Substitutions in a minibinder against a Panacea domain-containing protein

A loop phenylalanine, flanked by a lysine and a tryptophan, marked the binding site on the target, a Panacea domain-containing protein from Pseudomonadota. The binder was a three-helix protein of 63 residues. All structures and outcomes described here were computed, and none was checked by experiment.

Target sequence: MNQVCAAMPKVKAIGHNQSAQTGYRDRITVPACFAFLSDYETLAHNALSIVATAGTHNEEAMLVSHEREKMINAIIYFANHTRHLGKIKLFKLLYLLDFEHFRQTGRSVTGLDYRAWKFGPVPVALEQEWEEPEADMAQAIRIEPERVIDYVRETVAAQTEFDDSHFSNRELRIMANLAEQYRDELSHRMIDVTHAENGAWARVWNGGRGFDQPIDYAMSLRDDDPHRAAILEFAREHQALVQANQTTRG

Starting binder: SEEKKQELRDQIEEQLNELKKIFGGEADEYIDESLEEIKTASLEELEKELKQAKKERKFWAKQ

A model of the two together, with the target as the first chain:
């Protein structure tokens, strides 16, 4: 059928992708279930219950494809393999990871939704969560203040070991390449990288007209990319499988 | 009115100048482009720009 079916382990098939429509909350499509829960059968009924809006969104993402777990572990990976990982650098590394993987496969790694801000893409879930992290994030990383002349940098440090069990070899390779390439890069260089001409951010930013607009992953594909049609077809097939799984569970 | 537009421009400039400090001068090119653009922006555009400039300043202040 397609890469999407082969790439989703049976344990992960319970999850949903709810980034597109908040209306999915109203359908009570949000059972929360993922491998993290140690007594899964007992908690499956309870974890599938509807929770607060913010918690509901995070739990649904974790159920669909282990995206929450992959996001947290990507942060752990970058914290361990790059220097002085501040908020700006982290967000740009996650953007580069997700959009490069989409360019290759039609799927993101973390499932994050990004918006075009002036100084680069901002992942919505992390922007909303940064000041009050959910319990899983708070256990996995800590944010340490570091004074830098005129401001305070919030530097990310890992508190748990990197867990690669939900990543494909392609995802691991992209993460390793990014960490190696930008290990010592400063925040300003990362701004230049995400502002590169014809990148997804730049196309949505459109000289400021696209401020705070969603950055569609398809924007990472050039119009003349010879693989554009095939990648977009894979993306549509993946989305259809995600929606079918949500309907089957619901 | 032109007075209201100028009030908004002054507020936007204040936010963008704080962002220049936050980025240590490294984003000046991008900020100066915005400062030029607001000179001819409509009232609606200025209100939107101020809201977003405040949002960015708060978010990046802890970088």
């Amino acid at each position: 059928m397609n890469q999407v079916c082969a790439a989703m382990p049976k344990v992960k098939a319970i999850g949903h992708n709810q980034s597109a429509q908040t209306g999915y909350r109203d359908r009570i499509t949000v059972p929360a279930c993922f491998a993290f829960l140690s007594d899964y059968e007992t908690l499956a009924h309870n974890a599938l219950s509807i929770v607060a809006t913010a918690g509901t969104h995070n739990e649904e993402a974790m159920l669909v494809s282990h995206e929450r777990e992959k996001m947290i572990n990507a942060i752990i990976y970058f914290a361990n393999h790059t220097r002085h990982l501040g908020k700006i650098k982290l967000f740009k590394l996650l953007y580069l990871l997700d959009f490069e993987h989409f360019r290759q496969t039609g799927r993101s790694v973390t499932g994050l939704d990004y918006r075009a801000w002036k100084f680069g893409p901002v992942p919505v879930a992390l922007e909303q969560e940064w000041e009050e992290p959910e319990a899983d994030m708070a256990q996995a990383i800590r944010i340490e203040p570091e004074r830098v002349i005129d401001y305070v940098r919030e530097t990310v440090a890992a508190q748990t070991e990197f867990d690669d069990s939900h990543f494909s070899n392609r995802e691991l390779r992209i993460m390793a390449n990014l960490a190696e390439q930008y290990r010592d890069e400063l925040s300003h260089r990362m701004i230049d990288v995400t502002h590169a001409e014809n990148g997804a951010w730049a196309r949505v930013w459109n000289g400021g007209r696209g401020f705070d607009q969603p950055i569609d992953y398809a924007m990472s594909l050039r119009d003349d990319d010879p693989h554009r049609a095939a990648i977009l077809e894979f993306a549509r097939e993946h989305q259809a499988l995600v929606q079918a799984n949500q309907t089957t569970r619901g | 009115s032109e007075e209201k537009k100028q009030e908004l421009r002054d507020q936007i400039e204040e936010q963008l100048n704080e962002l220049k400090k936050i980025f240590g001068g490294e984003a000046d090119e991008y900020i100066d482009e915005s400062l030029e653009e607001i000179k001819t922006a409509s009232l609606e555009e200025l209100e939107k720009e101020l809201k977003q400039a405040k949002k960015e300043r708060k978010f990046w202040a802890k970088q």

That phenylalanine, target F119, initially met all three binder helices. Each candidate was built from the working design, the best so far, and compared with it. Positions up to 63 refer here to the binder, and higher ones to the target.

1. Q52→H, K55→R and E56→S altered helix 3. Q52 had touched target F211 and D212, K55 had formed a salt bridge with D212, and E56 had hydrogen-bonded to the K118 backbone. The predicted effect was strongly unfavorable, and the starting design was retained. No reliable pose emerged; serine may have been too short to replace glutamate, although the substitutions could not be separated.

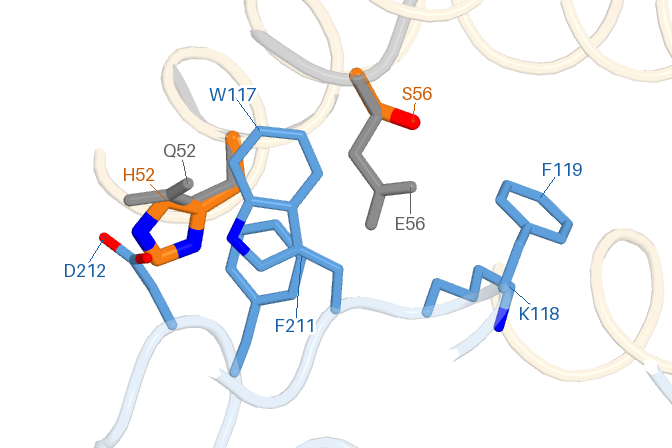
E56→S and Q52→H overlaid on the earlier pose near target W117, K118, F119, F211 and D212, with old side chains gray, new ones orange and target residues blue. Each close-up shows one of several predicted models, with close polar atoms joined by dashes; only those that persist from model to model count as bonds in the text.

2. K48→I changed a position without steady target contact, while F59→M replaced a ring lying against target K87, F91, W117, V122 and E127. Binding was expected to tighten, and this became the working design. M59 kept most of those neighbors and made a backbone hydrogen bond to K87, while binder W60 reached F91. Flexible methionine perhaps made room for the tryptophan, though I48 may also have contributed.

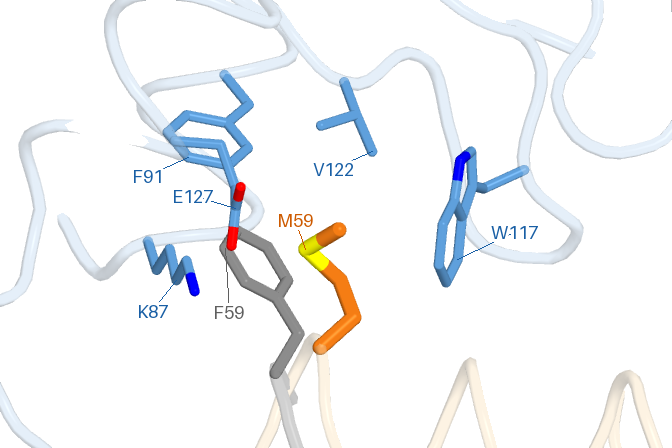
F59→M beside target K87, F91, W117, V122 and E127.

3. A27→E and I31→V changed helix 2 residues touching target F119, and E56→D shortened the glutamate spanning W117, K118, F119 and F211. The modelled binder bound better, and all three were carried forward. V31 and D56 touched only F119, and E27 nothing steadily. These losses did not explain the gain, though helix 1 newly reached target D150 and Y151.

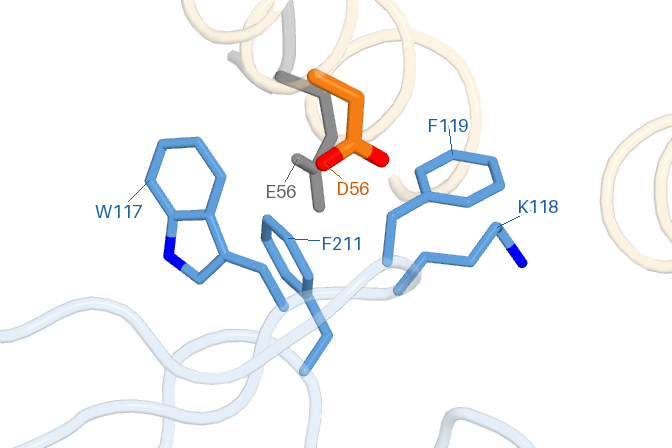
E56→D beside target W117, K118, F119 and F211.

4. W60→L replaced a tryptophan lying against target I88, F119 and I191, among others, and K62→E reversed a charge paired with E131. The prediction placed this candidate far below the working design, which was kept. No dependable pose was found. Leucine probably filled too little space, and E62 could have repelled E131.

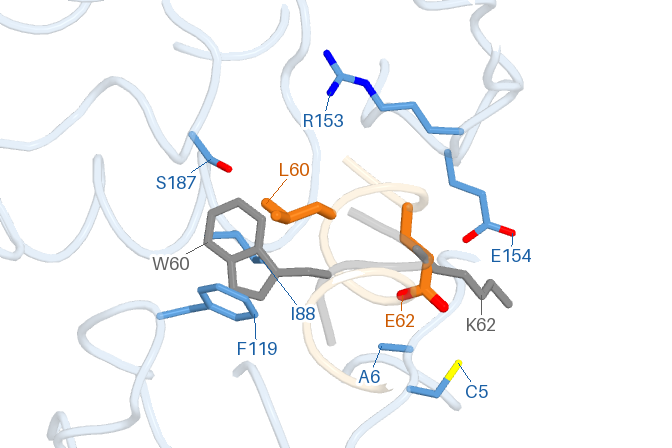
W60→L and K62→E near target I88, F119, R153, E154 and S187.

5. Q52→N and A61→S changed helix 3 residues that had, respectively, touched target F211 and hydrogen-bonded backbone to backbone with V152. The pair was predicted to be highly unfavorable and was dropped. N52 added a hydrogen bond to the G208 backbone, but S61 lost contact, and the shifted binder left D150 and Y151. Those losses may have outweighed the new bond.

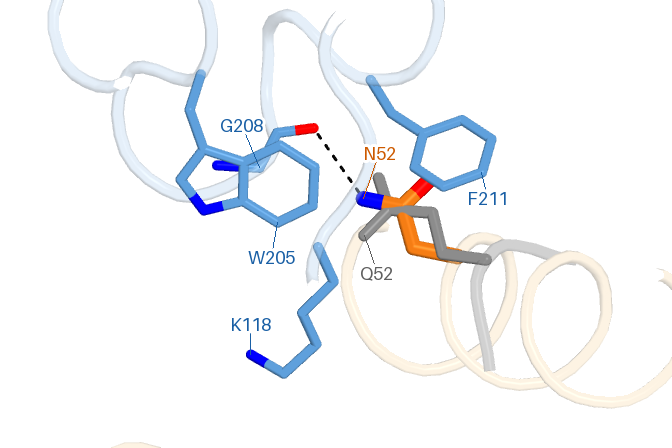
Q52→N near target K118, W205, G208 and F211.

6. G24→N, Y30→F and D56→E came together. Loop residue G24 had lacked steady contact, Y30 had touched target F119, I191 and H195 and hydrogen-bonded to D192, and D56 had touched F119. Predicted affinity fell, and the working design stood. In a shifted pose, N24 met Y151 and E56 regained its earlier contacts, but F30 kept only F119, a possible cost of losing the hydroxyl in this setting.

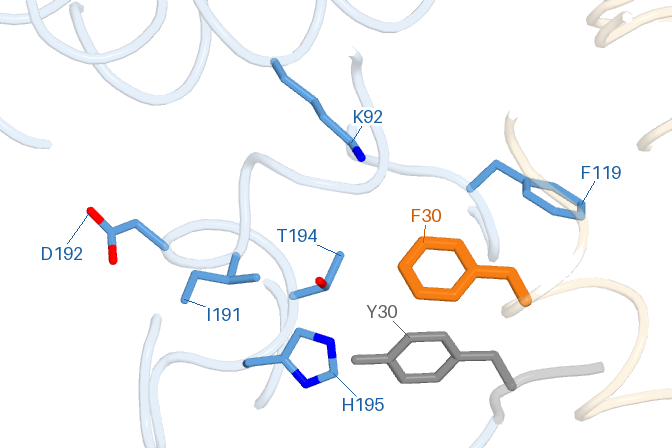
Y30→F near target F119, I191, D192 and H195.

7. L16→Y enlarged a helix 1 residue without steady contact, and D56→E again lengthened the acid beside target F119. The computed verdict was favorable, and both were adopted. The pose shifted, with Y16 resting against K118 and binder G24 and E26 reaching R153. E56 again spanned W117 to F119 and F211, hydrogen-bonding to the K118 backbone. Tyrosine and glutamate plausibly supplied reach that the shorter residues lacked.

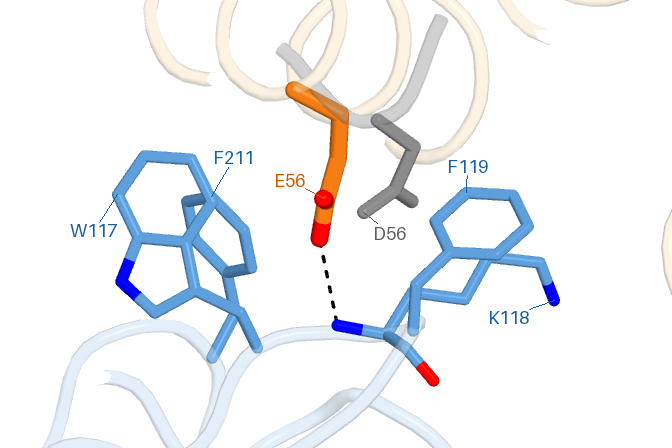
D56→E beside target W117, K118, F119 and F211.

8. Y30→F removed a hydroxyl now bonded to the target K118 backbone, and A41→K changed a loop residue without steady contact. Tighter binding was predicted, making this the working design. F30 kept K118, F119 and I191, K41 made no steady contact, and binder E26 gained a backbone hydrogen bond with H188. Given candidate 6, the hydroxyl's value seemed to depend on the pose or accompanying substitutions.

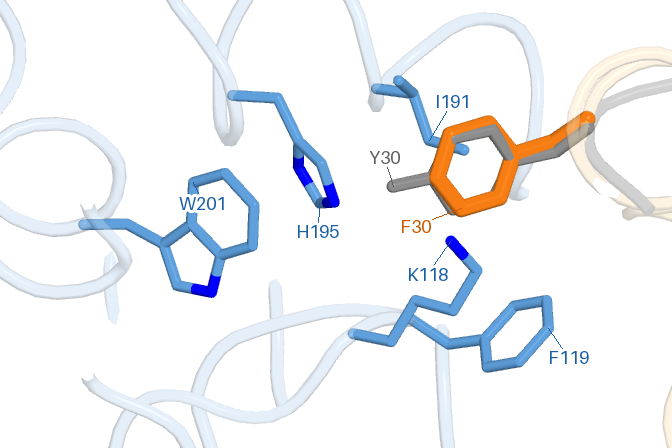
Y30→F near target K118, F119, I191 and H195.

9. E26→N removed a helix 2 salt bridge to target R153, F30→Y restored the hydroxyl on the ring touching I191, and K55→R changed a residue against W117 and F211. The modelled binder bound worse and was set aside. R55 paired with D212 and Y30 bonded to the K118 backbone, but Y30 lost I191 and N26 lost R153. The new polar contacts apparently did not compensate.

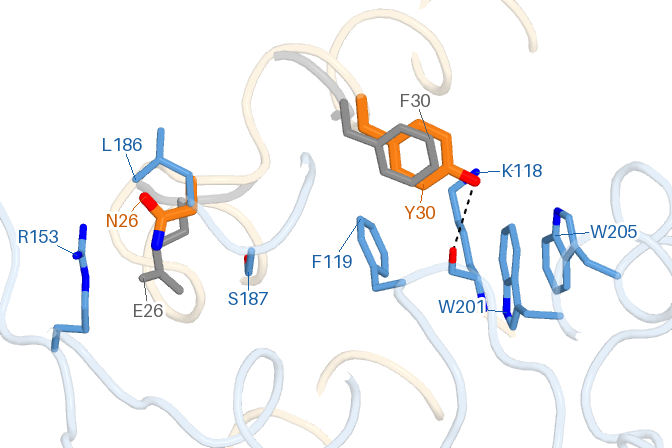
E26→N and F30→Y near target K118, F119, R153, L186 and S187.

10. E56→D shortened the residue bonded to the target K118 backbone, and W60→L shrank the one touching K87, I88, F91, F119 and V122. The candidate ranked far below the working design in prediction and was discarded. It had no credible pose. Aspartate had been tolerated in candidate 3, whereas both L60 candidates lost their pose, making leucine the likelier cause.

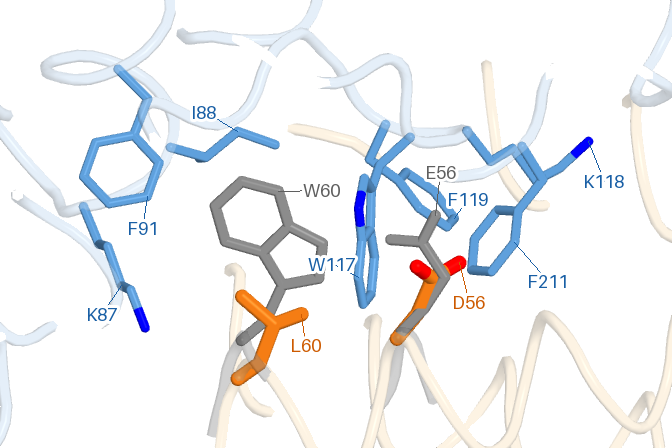
W60→L and E56→D overlaid on the earlier pose near target I88, F91, W117, K118 and F119.

11. L19→Q and F30→H introduced polar groups at two positions touching target F119, with F30 also meeting K118 and I191. The pair was strongly unfavorable for predicted binding and was not kept. Both still reached F119, but H30 lost its other neighbors, and binder Y16 left K118. Polar side chains probably suited this hydrophobic patch poorly.

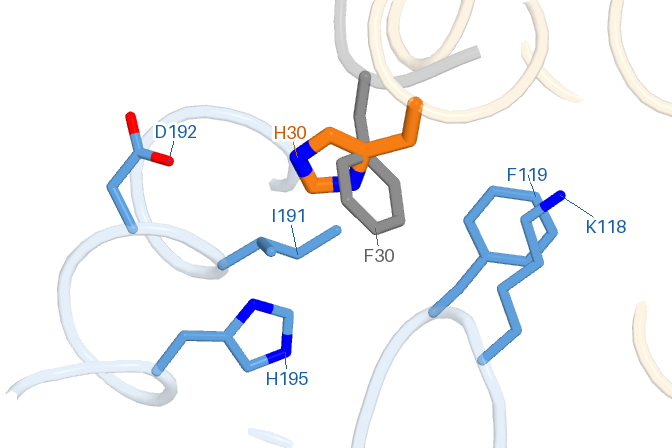
F30→H near target K118, F119, I191, D192 and H195.

12. Y16→E replaced the ring against target K118, G24→Y replaced the glycine whose backbone bonded to R153, and E49→K changed a helix 3 residue grazing K118. Computed affinity fell sharply, leaving the working design in place. No pose could be assigned with confidence. Tyrosine might have strained the loop, or K49 repelled K118.

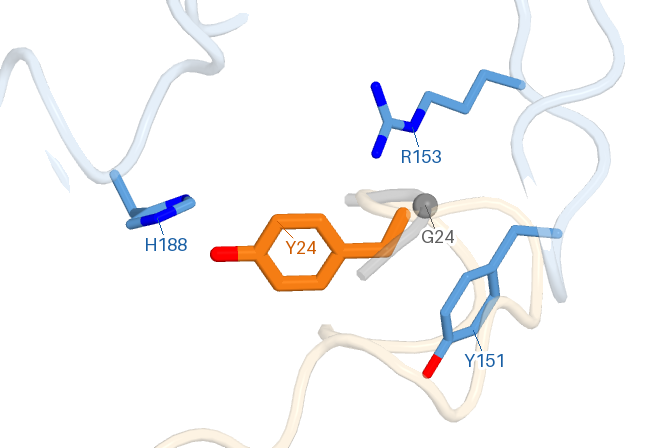
G24→Y overlaid on the earlier pose near target Y151, R153 and H188.

13. Y16→R changed the residue against target K118, and D28→N neutralized a helix 2 acid hydrogen-bonded to Y151. The model judged the pair highly unfavorable, and neither was retained. R16 touched K118 and F119 but brought like charges together, N28 lost Y151, and contacts with R153 were lost. Repulsion and the missing hydrogen bond may both have mattered.

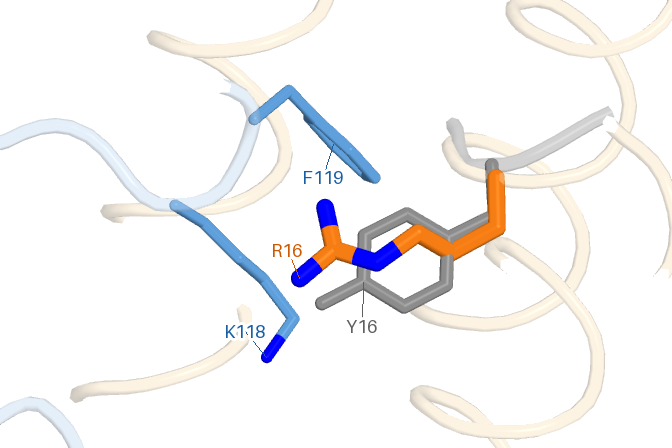
Y16→R beside target K118 and F119.

14. E26→K reversed the charge paired with target R153, Q52→Y enlarged the residue beside F211, and W60→Y shrank the ring contacting I88, F91 and V122. Much weaker binding was expected, so the working design remained. The pose shifted and K26 lost R153. Y52 added D212, and Y60 bonded to the F119 backbone but lost K87, F91 and V122. Charge reversal and reduced packing were both plausible causes.

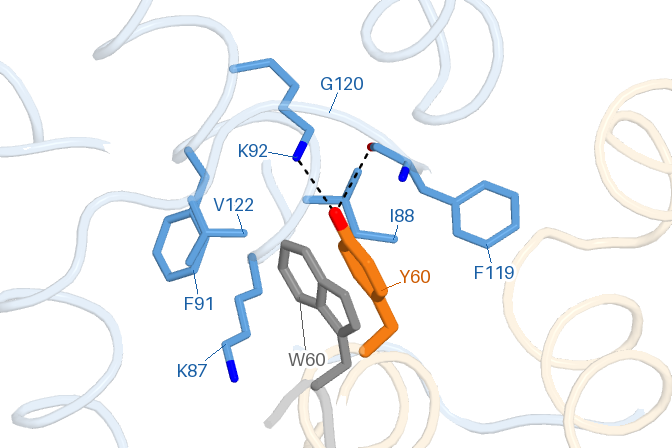
W60→Y near target K87, I88, F91, F119 and V122.

15. F23→L changed a helix 1 residue touching target I88 and F119, and E27→Q neutralized an acid that by now paired with K92 and hydrogen-bonded to S187. The modelled binder bound far worse and was rejected. L23 kept both neighbors, whereas Q27 lost both polar interactions, suggesting that the charge mattered, though the smaller leucine could also have contributed.

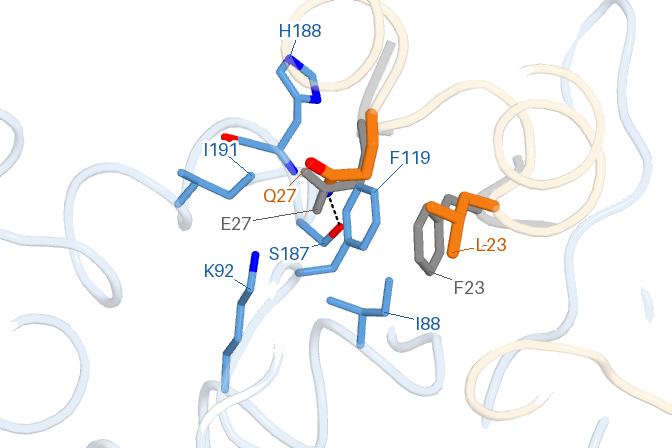
E27→Q and F23→L near target I88, K92, F119, S187 and H188.

The best design was candidate 8, predicted to bind far better than the start, with a confidently modelled interface. It carried L16→Y, A27→E, Y30→F, I31→V, A41→K, K48→I and F59→M.

Final binder: SEEKKQELRDQIEEQYNELKKIFGGEEDEFVDESLEEIKTKSLEELEIELKQAKKERKMWAKQ

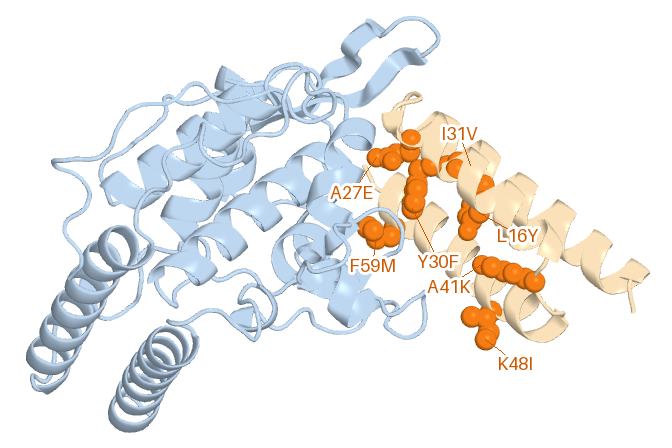
The final complex, with the target pale blue, the binder pale orange and side chains differing from the start as orange spheres.

Although no substitution was evaluated alone, the predictions favored surrounding target F119 with hydrophobic binder residues L19, F23, F30, V31 and, especially, the bulky W60. Flexible M59 suited W117 and V122, and aromatic Y16 suited K118. Acids were favored around this core: E26 for target R153, E27 for K92, D28 for Y151 and E56 for the K118 backbone, although aspartate at 56 had served in an earlier pose. The predictions argued against shrinking W60, placing polar groups at 19 and 30, removing the helix 2 acids, or adding positive charge beside target K118.